# Nanobody changes against a DUF2187 domain-containing protein

The target is a DUF2187 domain-containing protein.

Target sequence: MLYKIGDVVKGKKFGPMDHDFSGEVEKVYENSIMIAIQDYDPSDQSGVNELNGRAIIRKDEAKMLKAVPRTAEDKEAEVEAEKEEAEKEAKKTTGKKATRARRSSKVRIEKPADKN

Starting nanobody, numbered sequentially like the target: QVQLVESGGGLVQAGGSLRLSCAASRRSSSIWAMAWFRQAPGKEREFVAKIGIYLGTTTYGDSVKGRFTISRDNAEYLVYLQMDSLKPEDTAVYYCAASSRGTVGDDPDDFDYWGQGTQVTVSS

The two are predicted to dock like this:
């Protein structure tokens, strides 16, 4: 999911935060976002202070609460980014398969299921 | 600047109901909480209810729990106070307030913007 600066998101509790919280996106990284923490359980005040009022959270653990308007260009960028992630994931899978095929051959097999 | 406009006040008999509305003229996306306070003559301003704009978390003053309900409408800057089982002690000027911070208490000093107030009078 593509996030933009100004989006309002919910972050899942972690580390110094014992409760979920919400805030406004200030920066967007490849796999994470930084938010300015704005609404949180009062018991987490010391956690917010420890974080200096900002949390970096993974995009796959964030939930959109309010999106700033998206342009057609934003929507096209979202589609392209999703394609790039799918292609990167496919290449990793193909590379693993190719590596395994080169090793060949004899045995094998029930083992690969223990991954990850 | 944010301007807050209350409506819905009036005269009602004890046991009756009123619904107050507060609309924020929206020029800023920085409102994170809205609240109602009230002030009766000769008394200090009293916290009534608060709602977080995005998470929808509500908090109520002890004197109104179970009788009043704060809610928000389809617009994130439009807030209501449903007041049921009204008592003469609920007679006051009711003020809408808004804060740029989502985690605020019941202290009037935590709120940055204020409406002009609407009179609620509950007769016995």
């Amino acid at each position: 999911m593509l996030y933009k600066i100004g989006d309002v998101v919910k972050g899942k509790k972690f580390g110094p935060m014992d409760h979920d919280f919400s805030g406004e996106v200030e920066k967007v990284y490849e796999n994470s976002i930084m938010i300015a923490i704005q609404d949180y359980d009062p018991s987490d005040q010391s956690g917010v202070n420890e974080l200096n009022g900002r949390a970096i959270i993974r995009k796959d653990e964030a939930k959109m609460l309010k999106a700033v308007p998206r342009t057609a260009e934003d929507k096209e960028a979202e589609v392209e980014a999703e394609k790039e992630e799918a292609e990167k994931e496919a290449k990793k899978t193909t590379g693993k398969k190719a590596t395994r095929a080169r090793r060949s051959s004899k045995v094998r097999i029930e083992k690969p299921a223990d991954k990850n | 600047q944010v301007q807050l406009v209350e409506s819905g006040g009036g005269l009602v008999q004890a046991g009756g109901s009123l619904r107050l509305s507060c609309a924020a003229s929206r020029r800023s996306s920085s409102i994170w909480a809205m609240a109602w306070f009230r002030q009766a003559p000769g008394k200090e301003r009293e916290f009534v209810a608060k709602i977080g704009i995005y998470l929808g978390t509500t908090t109520y003053g002890d004197s109104v729990k179970g009788r009043f309900t704060i809610s928000r409408d389809n617009a994130e800057y439009l807030v209501y106070l449903q007041m049921d089982s009204l008592k003469p002690e609920d007679t006051a000027v009711y003020y809408c307030a808004a804060s740029s911070r989502g985690t605020v208490g019941d202290d009037p000093d935590d709120f940055d913007y204020w409406g002009q107030g609407t009179q609620v009078t509950v007769s016995s």

Every structure here, and every verdict on whether a change helps, hurts or preserves binding, is computed rather than measured.

## G102R

The starting nanobody is the first baseline. Its Gly102, in CDR3, makes a backbone-to-backbone hydrogen bond with target Gln38. What is G102R likely to do to binding?

Result: Likely diminish it. The baseline stays.

The candidate has no reliable modelled pose, so its contacts are unknown. A long side chain may be hard to fit where the two backbones meet.

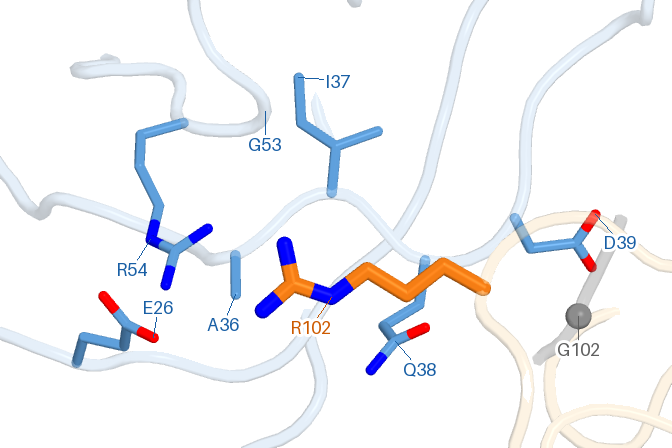
G102R overlaid on the baseline pose near target Ile37, Gln38 and Arg54, with the old side chain gray, the new one orange and target residues blue. Throughout, dashed lines are the polar contacts of just the one model drawn; some don't hold up in repeat predictions, and the text doesn't count them.

## G52R

Binder Gly52, in CDR2, has no consistent contact with the target. Categorise the prediction for G52R: affinity-enhancing, affinity-reducing or affinity-neutral.

Result: Affinity-neutral, as predicted. The change is not kept.

Arg52 forms a salt bridge with target Asp39, and binder Thr103 gains contact with target Pro42. However, binder Leu55 loses target Ser22 and Asp39, so the gains and losses may cancel.

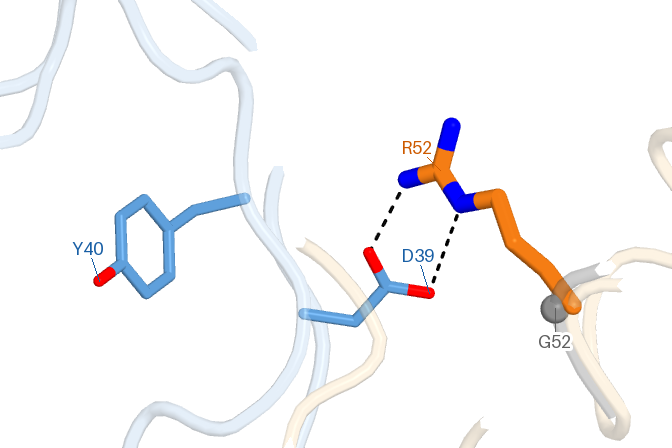
G52R with target Asp39 and Tyr40.

## W32F, L55Y and R101K

Binder Trp32, in CDR1, rests on target Val8, Ser22, Gly23, Gln38 and Asp39. Leu55, in CDR2, touches target Lys10, Ser22 and Asp39, while Arg101, in CDR3, grazes target Gln38. What happens to predicted affinity when W32F, L55Y and R101K are introduced together?

Result: Predicted affinity falls, and the baseline stands.

No dependable pose emerges. Shrinking one interface side chain while enlarging another may spoil the fit, but none of the three changes can be blamed individually.

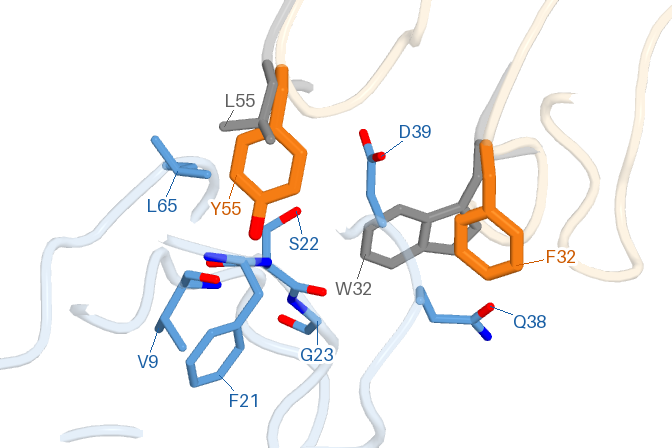
W32F and L55Y overlaid on the baseline pose, with target Phe21, Ser22, Gln38, Asp39 and Leu65.

## S30R

Binder Ser30, in CDR1, makes no lasting contact with the target. Is the S30R candidate predicted to bind more strongly?

Result: Yes, it is predicted to bind much more strongly. S30R enters the baseline.

Arg30 forms a salt bridge with target Glu24, lies against Val8 and hydrogen-bonds to the backbone of Gly6. Its length and positive charge probably let it use a patch that serine cannot reach, with no other contact given up.

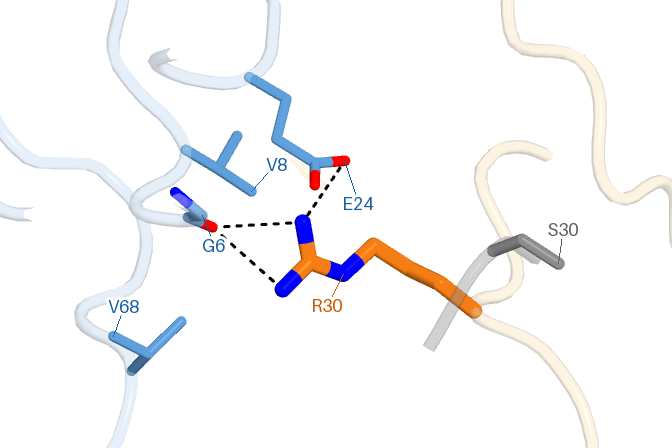
S30R with target Gly6, Val8 and Glu24.

## L55M

In the updated baseline, binder Leu55 sits against target Lys10, Phe21, Ser22 and Leu65. Can the L55M candidate out-bind the baseline in the prediction?

Result: Yes, it is predicted to do so. L55M is carried forward alongside S30R.

Met55 keeps target Phe21 and Ser22 but trades Lys10 and Leu65 for Asp20 and Asp39. Methionine is unbranched and flexible, which may help it follow this partly polar, partly hydrophobic surface.

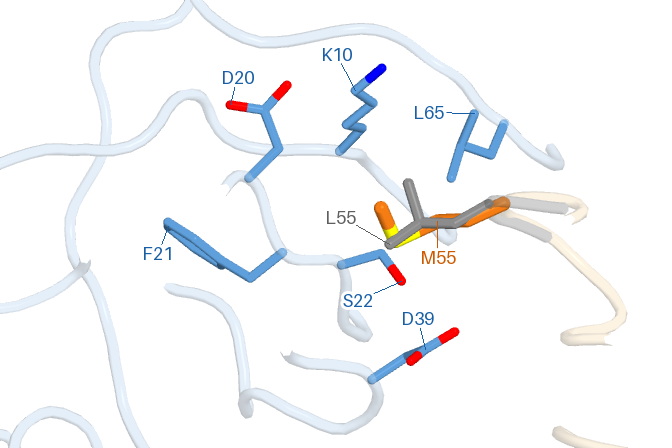
L55M with target Lys10, Asp20, Phe21, Ser22, Asp39 and Leu65.

## G102R with Arg30 and Met55 in place

Binder Gly102 still shares a backbone hydrogen bond with target Gln38. What is G102R likely to do to binding in this setting?

Result: Likely diminish it greatly. The baseline is unchanged.

Arg102 touches target Gln38 and hydrogen-bonds to the backbone of Ile37, but it also approaches the positively charged target Arg54. The original bond to Gln38 is gone, binder Thr103 loses its bond to the backbone of target Tyr40, and binder Trp32 loses target Ser22. Charge repulsion and a displaced loop plausibly outweigh the new contacts.

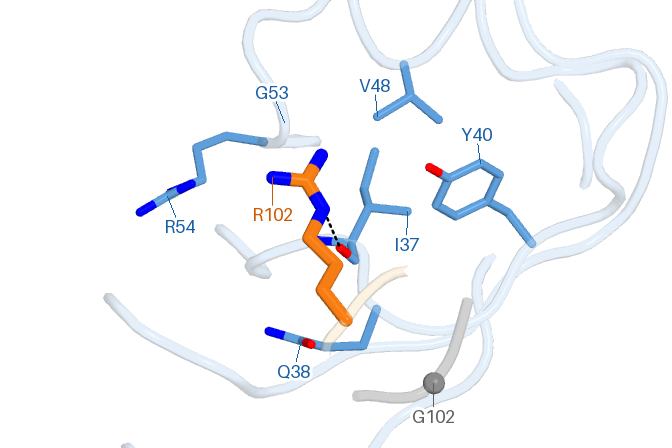
G102R, with the baseline overlaid on the candidate's pose, near target Ile37, Gln38, Tyr40 and Arg54.

## G52R, G102R and T103G

Binder Gly52 only brushes target Asp39, and Gly102 hydrogen-bonds to the Gln38 backbone. Thr103, in CDR3, bonds to the backbones of target Gln38 and Tyr40 and also leans on Tyr40. Categorise the prediction for G52R, G102R and T103G together: affinity-enhancing, affinity-reducing or affinity-neutral.

Result: Affinity-enhancing, as predicted. All three join the baseline.

Arg52 forms a salt bridge with target Asp39 and lies against Tyr40. Arg102 rests on target Gln38 and Tyr40, with no close approach to Arg54, and Gly103 keeps the backbone bond to Gln38. Binder Trp32 exchanges target Ser22 for Glu24, while Met55 exchanges target Asp39 for Lys10.

Neither arginine helped alone in earlier baselines. Glycine at 103 may give the loop the freedom to seat Arg102, but T103G is not tested separately, so the credit belongs to the combination.

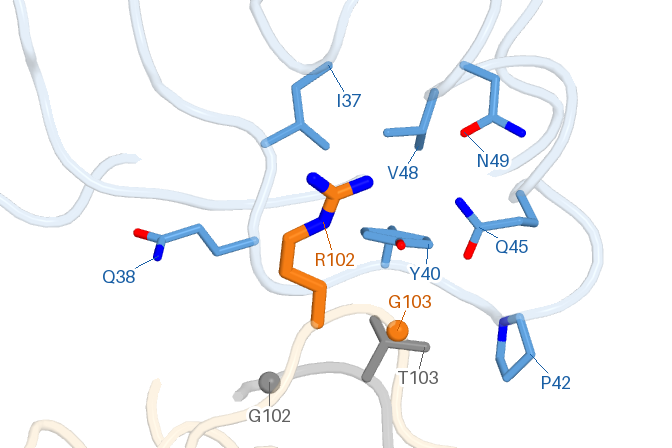
T103G and G102R with target Ile37, Gln38, Tyr40 and Pro42.

## M55N, R102Y and G103S

Binder Met55 now covers target Lys10, Asp20, Phe21, Ser22 and Leu65. Arg102 touches target Gln38 and Tyr40, and Gly103 bonds to the Gln38 backbone. What happens to predicted affinity with M55N, R102Y and G103S?

Result: Predicted affinity falls sharply. None of the changes is kept.

The candidate cannot be placed on the target with confidence. Asparagine is shorter and more polar than methionine, tyrosine replaces a flexible cation with a ring, and serine restricts the backbone more than glycine. Any of these could contribute.

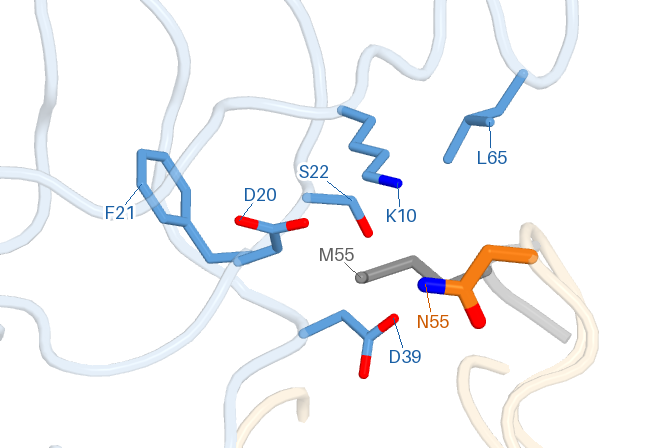
M55N overlaid on the baseline pose, with target Lys10, Asp20, Phe21, Ser22 and Leu65.

## D107G

Binder Asp107, in CDR3, has no regular contact with the target. Is the D107G candidate predicted to bind more strongly?

Result: No, predicted binding is comparable. The baseline keeps Asp107.

Gly107 does not engage the target either, which probably explains why losing the charge matters so little.

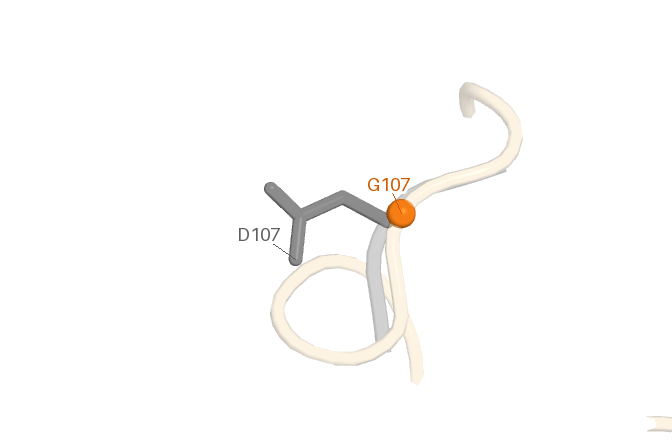
D107G, with no target residue near enough to be drawn.

## R52K

Binder Arg52 forms a salt bridge with target Asp39 and lies against both Asp39 and Tyr40. Can the R52K candidate out-bind the baseline in the prediction?

Result: No, its predicted binding falls far short. Arg52 stays.

Lys52 preserves the salt bridge but loses target Tyr40. Charge alone therefore seems insufficient here. Arginine's broad, flat guanidinium group may be what lets one side chain serve both the carboxylate and the aromatic neighbour.

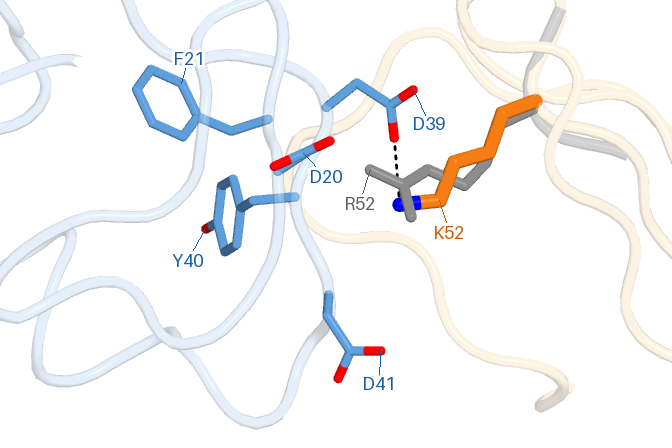
R52K with target Asp39, Tyr40 and Asp41.

## A33V

Binder Ala33, next to Trp32 in CDR1, makes no persistent target contact. What is A33V likely to do to binding?

Result: Likely little or nothing. The change is set aside.

Val33 just reaches target Asp39, and binder Gly103 loses its backbone bond to target Gln38. A hydrophobic group probably gains little beside a carboxylate, and that hydrogen bond appears dispensable in this candidate.

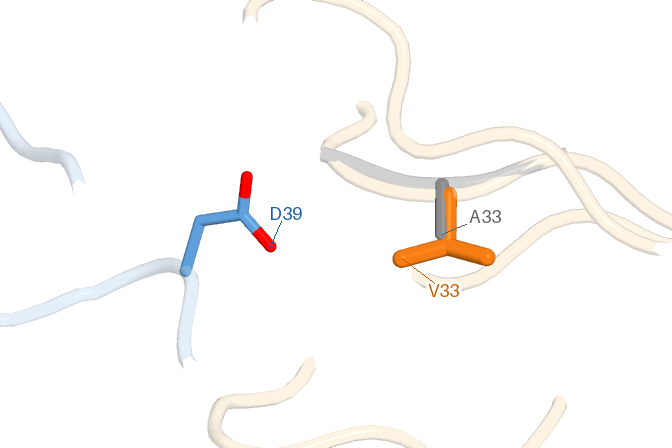
A33V with target Asp39.

## D106N

Binder Asp106, in CDR3, does not consistently touch the target. Categorise the prediction for D106N: affinity-enhancing, affinity-reducing or affinity-neutral.

Result: Affinity-neutral, as predicted. The baseline remains.

Asn106 also stays out of the interface. As at position 107, the negative charge seems to have little bearing on the target.

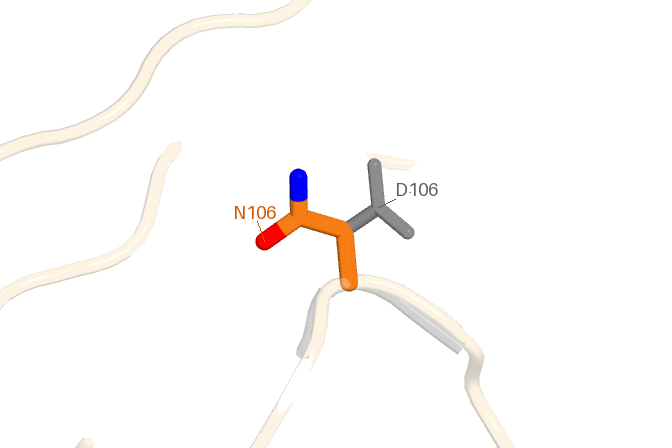
D106N, with no target residue within drawing range.

## W32L

Binder Trp32 spans target Val8, Gly23, Glu24, Gln38 and Asp39. What happens to predicted affinity when W32L is introduced?

Result: Predicted affinity drops steeply. Trp32 is retained.

No trustworthy pose is found. Tryptophan's wide ring system can lie across several strand residues, including the flat patch at target Gly23, whereas leucine probably covers too little. This fits the earlier candidate containing W32F, although that one carried other changes too.

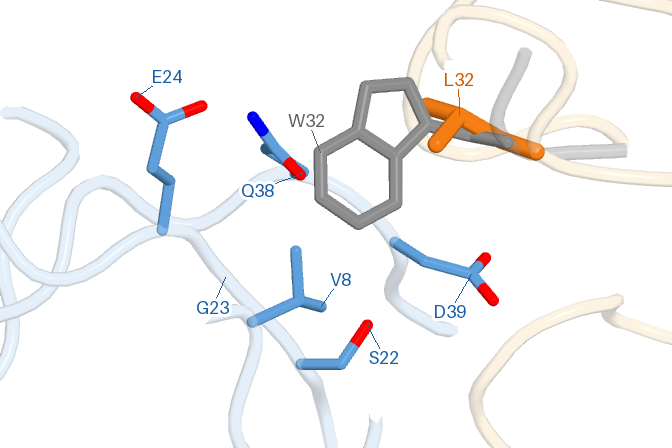
W32L with target Val8, Gly23, Glu24, Gln38 and Asp39.

## M55F

Binder Met55 contacts target Lys10, Asp20, Phe21, Ser22 and Leu65. Is the M55F candidate predicted to bind more strongly?

Result: No, it is predicted to bind much more weakly. Met55 stays.

Phe55 touches the same target residues, so its own contacts do not explain the loss. Elsewhere, binder Arg102 comes close to target Arg54, and binder Gly103 loses its bond to target Gln38. The rigid ring may shift the whole nanobody. Since A33V loses that bond harmlessly, repulsion or a poorer fit is the likelier cause.

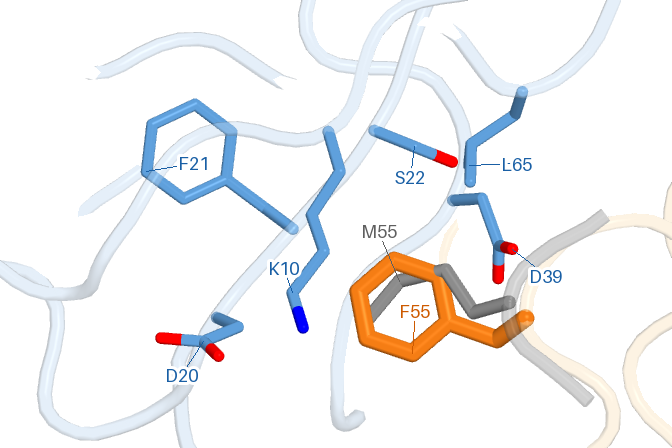
M55F with target Lys10, Asp20, Phe21, Ser22 and Leu65.

## R30K

Binder Arg30 touches target Val8, forms a salt bridge with Glu24 and hydrogen-bonds to the Gly6 backbone. Can the R30K candidate out-bind the baseline in the prediction?

Result: No, the prediction is roughly a tie. The baseline keeps Arg30.

Lys30 holds on to target Val8 and Glu24 but gives up the bond to Gly6. Reach and positive charge thus appear to be enough here, in contrast to position 52.

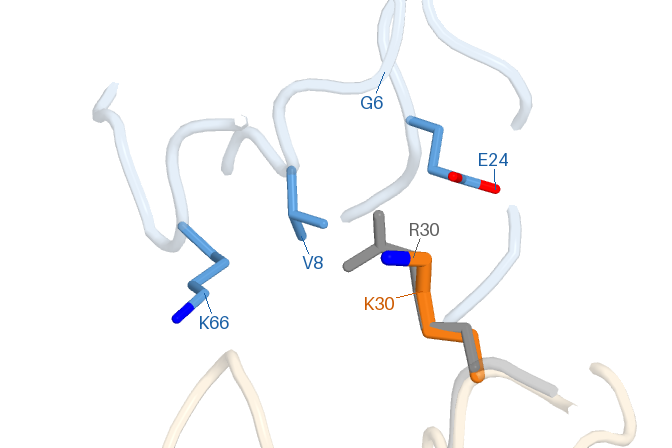
R30K with target Gly6, Val8 and Glu24.

## R52N, G103I and V104F

Binder Arg52 engages target Asp39 and Tyr40, and Gly103 bonds to the Gln38 backbone. Val104, in CDR3, lightly touches target Tyr40 and Pro42. What are R52N, G103I and V104F together likely to do to binding?

Result: Likely diminish it severely. The baseline holds.

The modelled pose is too uncertain to give contacts. Asparagine cannot form the salt bridge, and two bulkier side chains may crowd CDR3, but their effects cannot be separated.

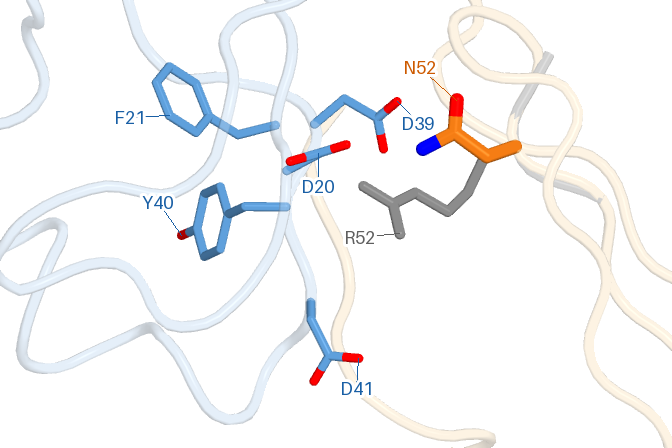
R52N overlaid on the baseline pose, with target Asp39, Tyr40 and Asp41.

## What this target wants from a binder

The best design carries S30R, G52R, L55M, G102R and T103G. It has a confidently modelled interface and is predicted to bind far more strongly than the starting nanobody.

Final sequence: QVQLVESGGGLVQAGGSLRLSCAASRRSSRIWAMAWFRQAPGKEREFVAKIRIYMGTTTYGDSVKGRFTISRDNAEYLVYLQMDSLKPEDTAVYYCAASSRRGVGDDPDDFDYWGQGTQVTVSS

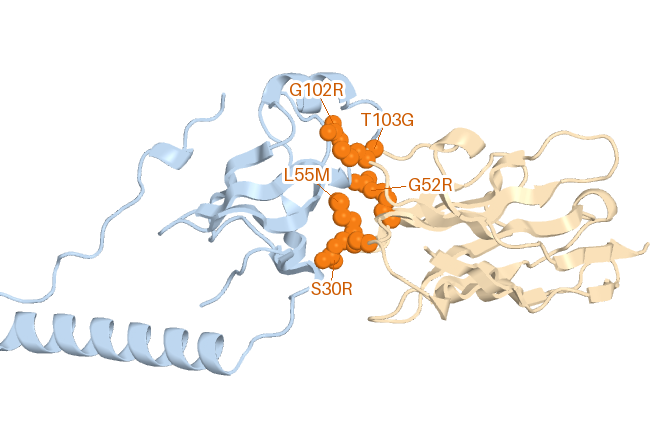
The whole final complex, with the target pale blue, the binder pale orange and the side chains that differ from the start as orange spheres.

In CDR1, the predictions favor a long, positive side chain at 30, arginine or lysine, to reach target Glu24 across Val8. They also favor tryptophan at 32, spread over target Val8, Gly23, Glu24, Gln38 and Asp39.

In CDR2, they favor arginine at 52 against target Asp39 and Tyr40, and flexible methionine at 55 on the patch around target Phe21. Binder Tyr54 contacts target Val8, Leu65 and Lys66 but is never varied.

In CDR3, they favor Arg102 against target Gln38 and Tyr40, though only in the company of Arg52 and Gly103, whose backbone bonds to Gln38. The changes tried at binder positions 33, 106 and 107 make little difference.

The predictions argue against leucine at 32, lysine at 52, phenylalanine at 55, and arginine at 102 introduced alone, as well as poses that bring that arginine near target Arg54.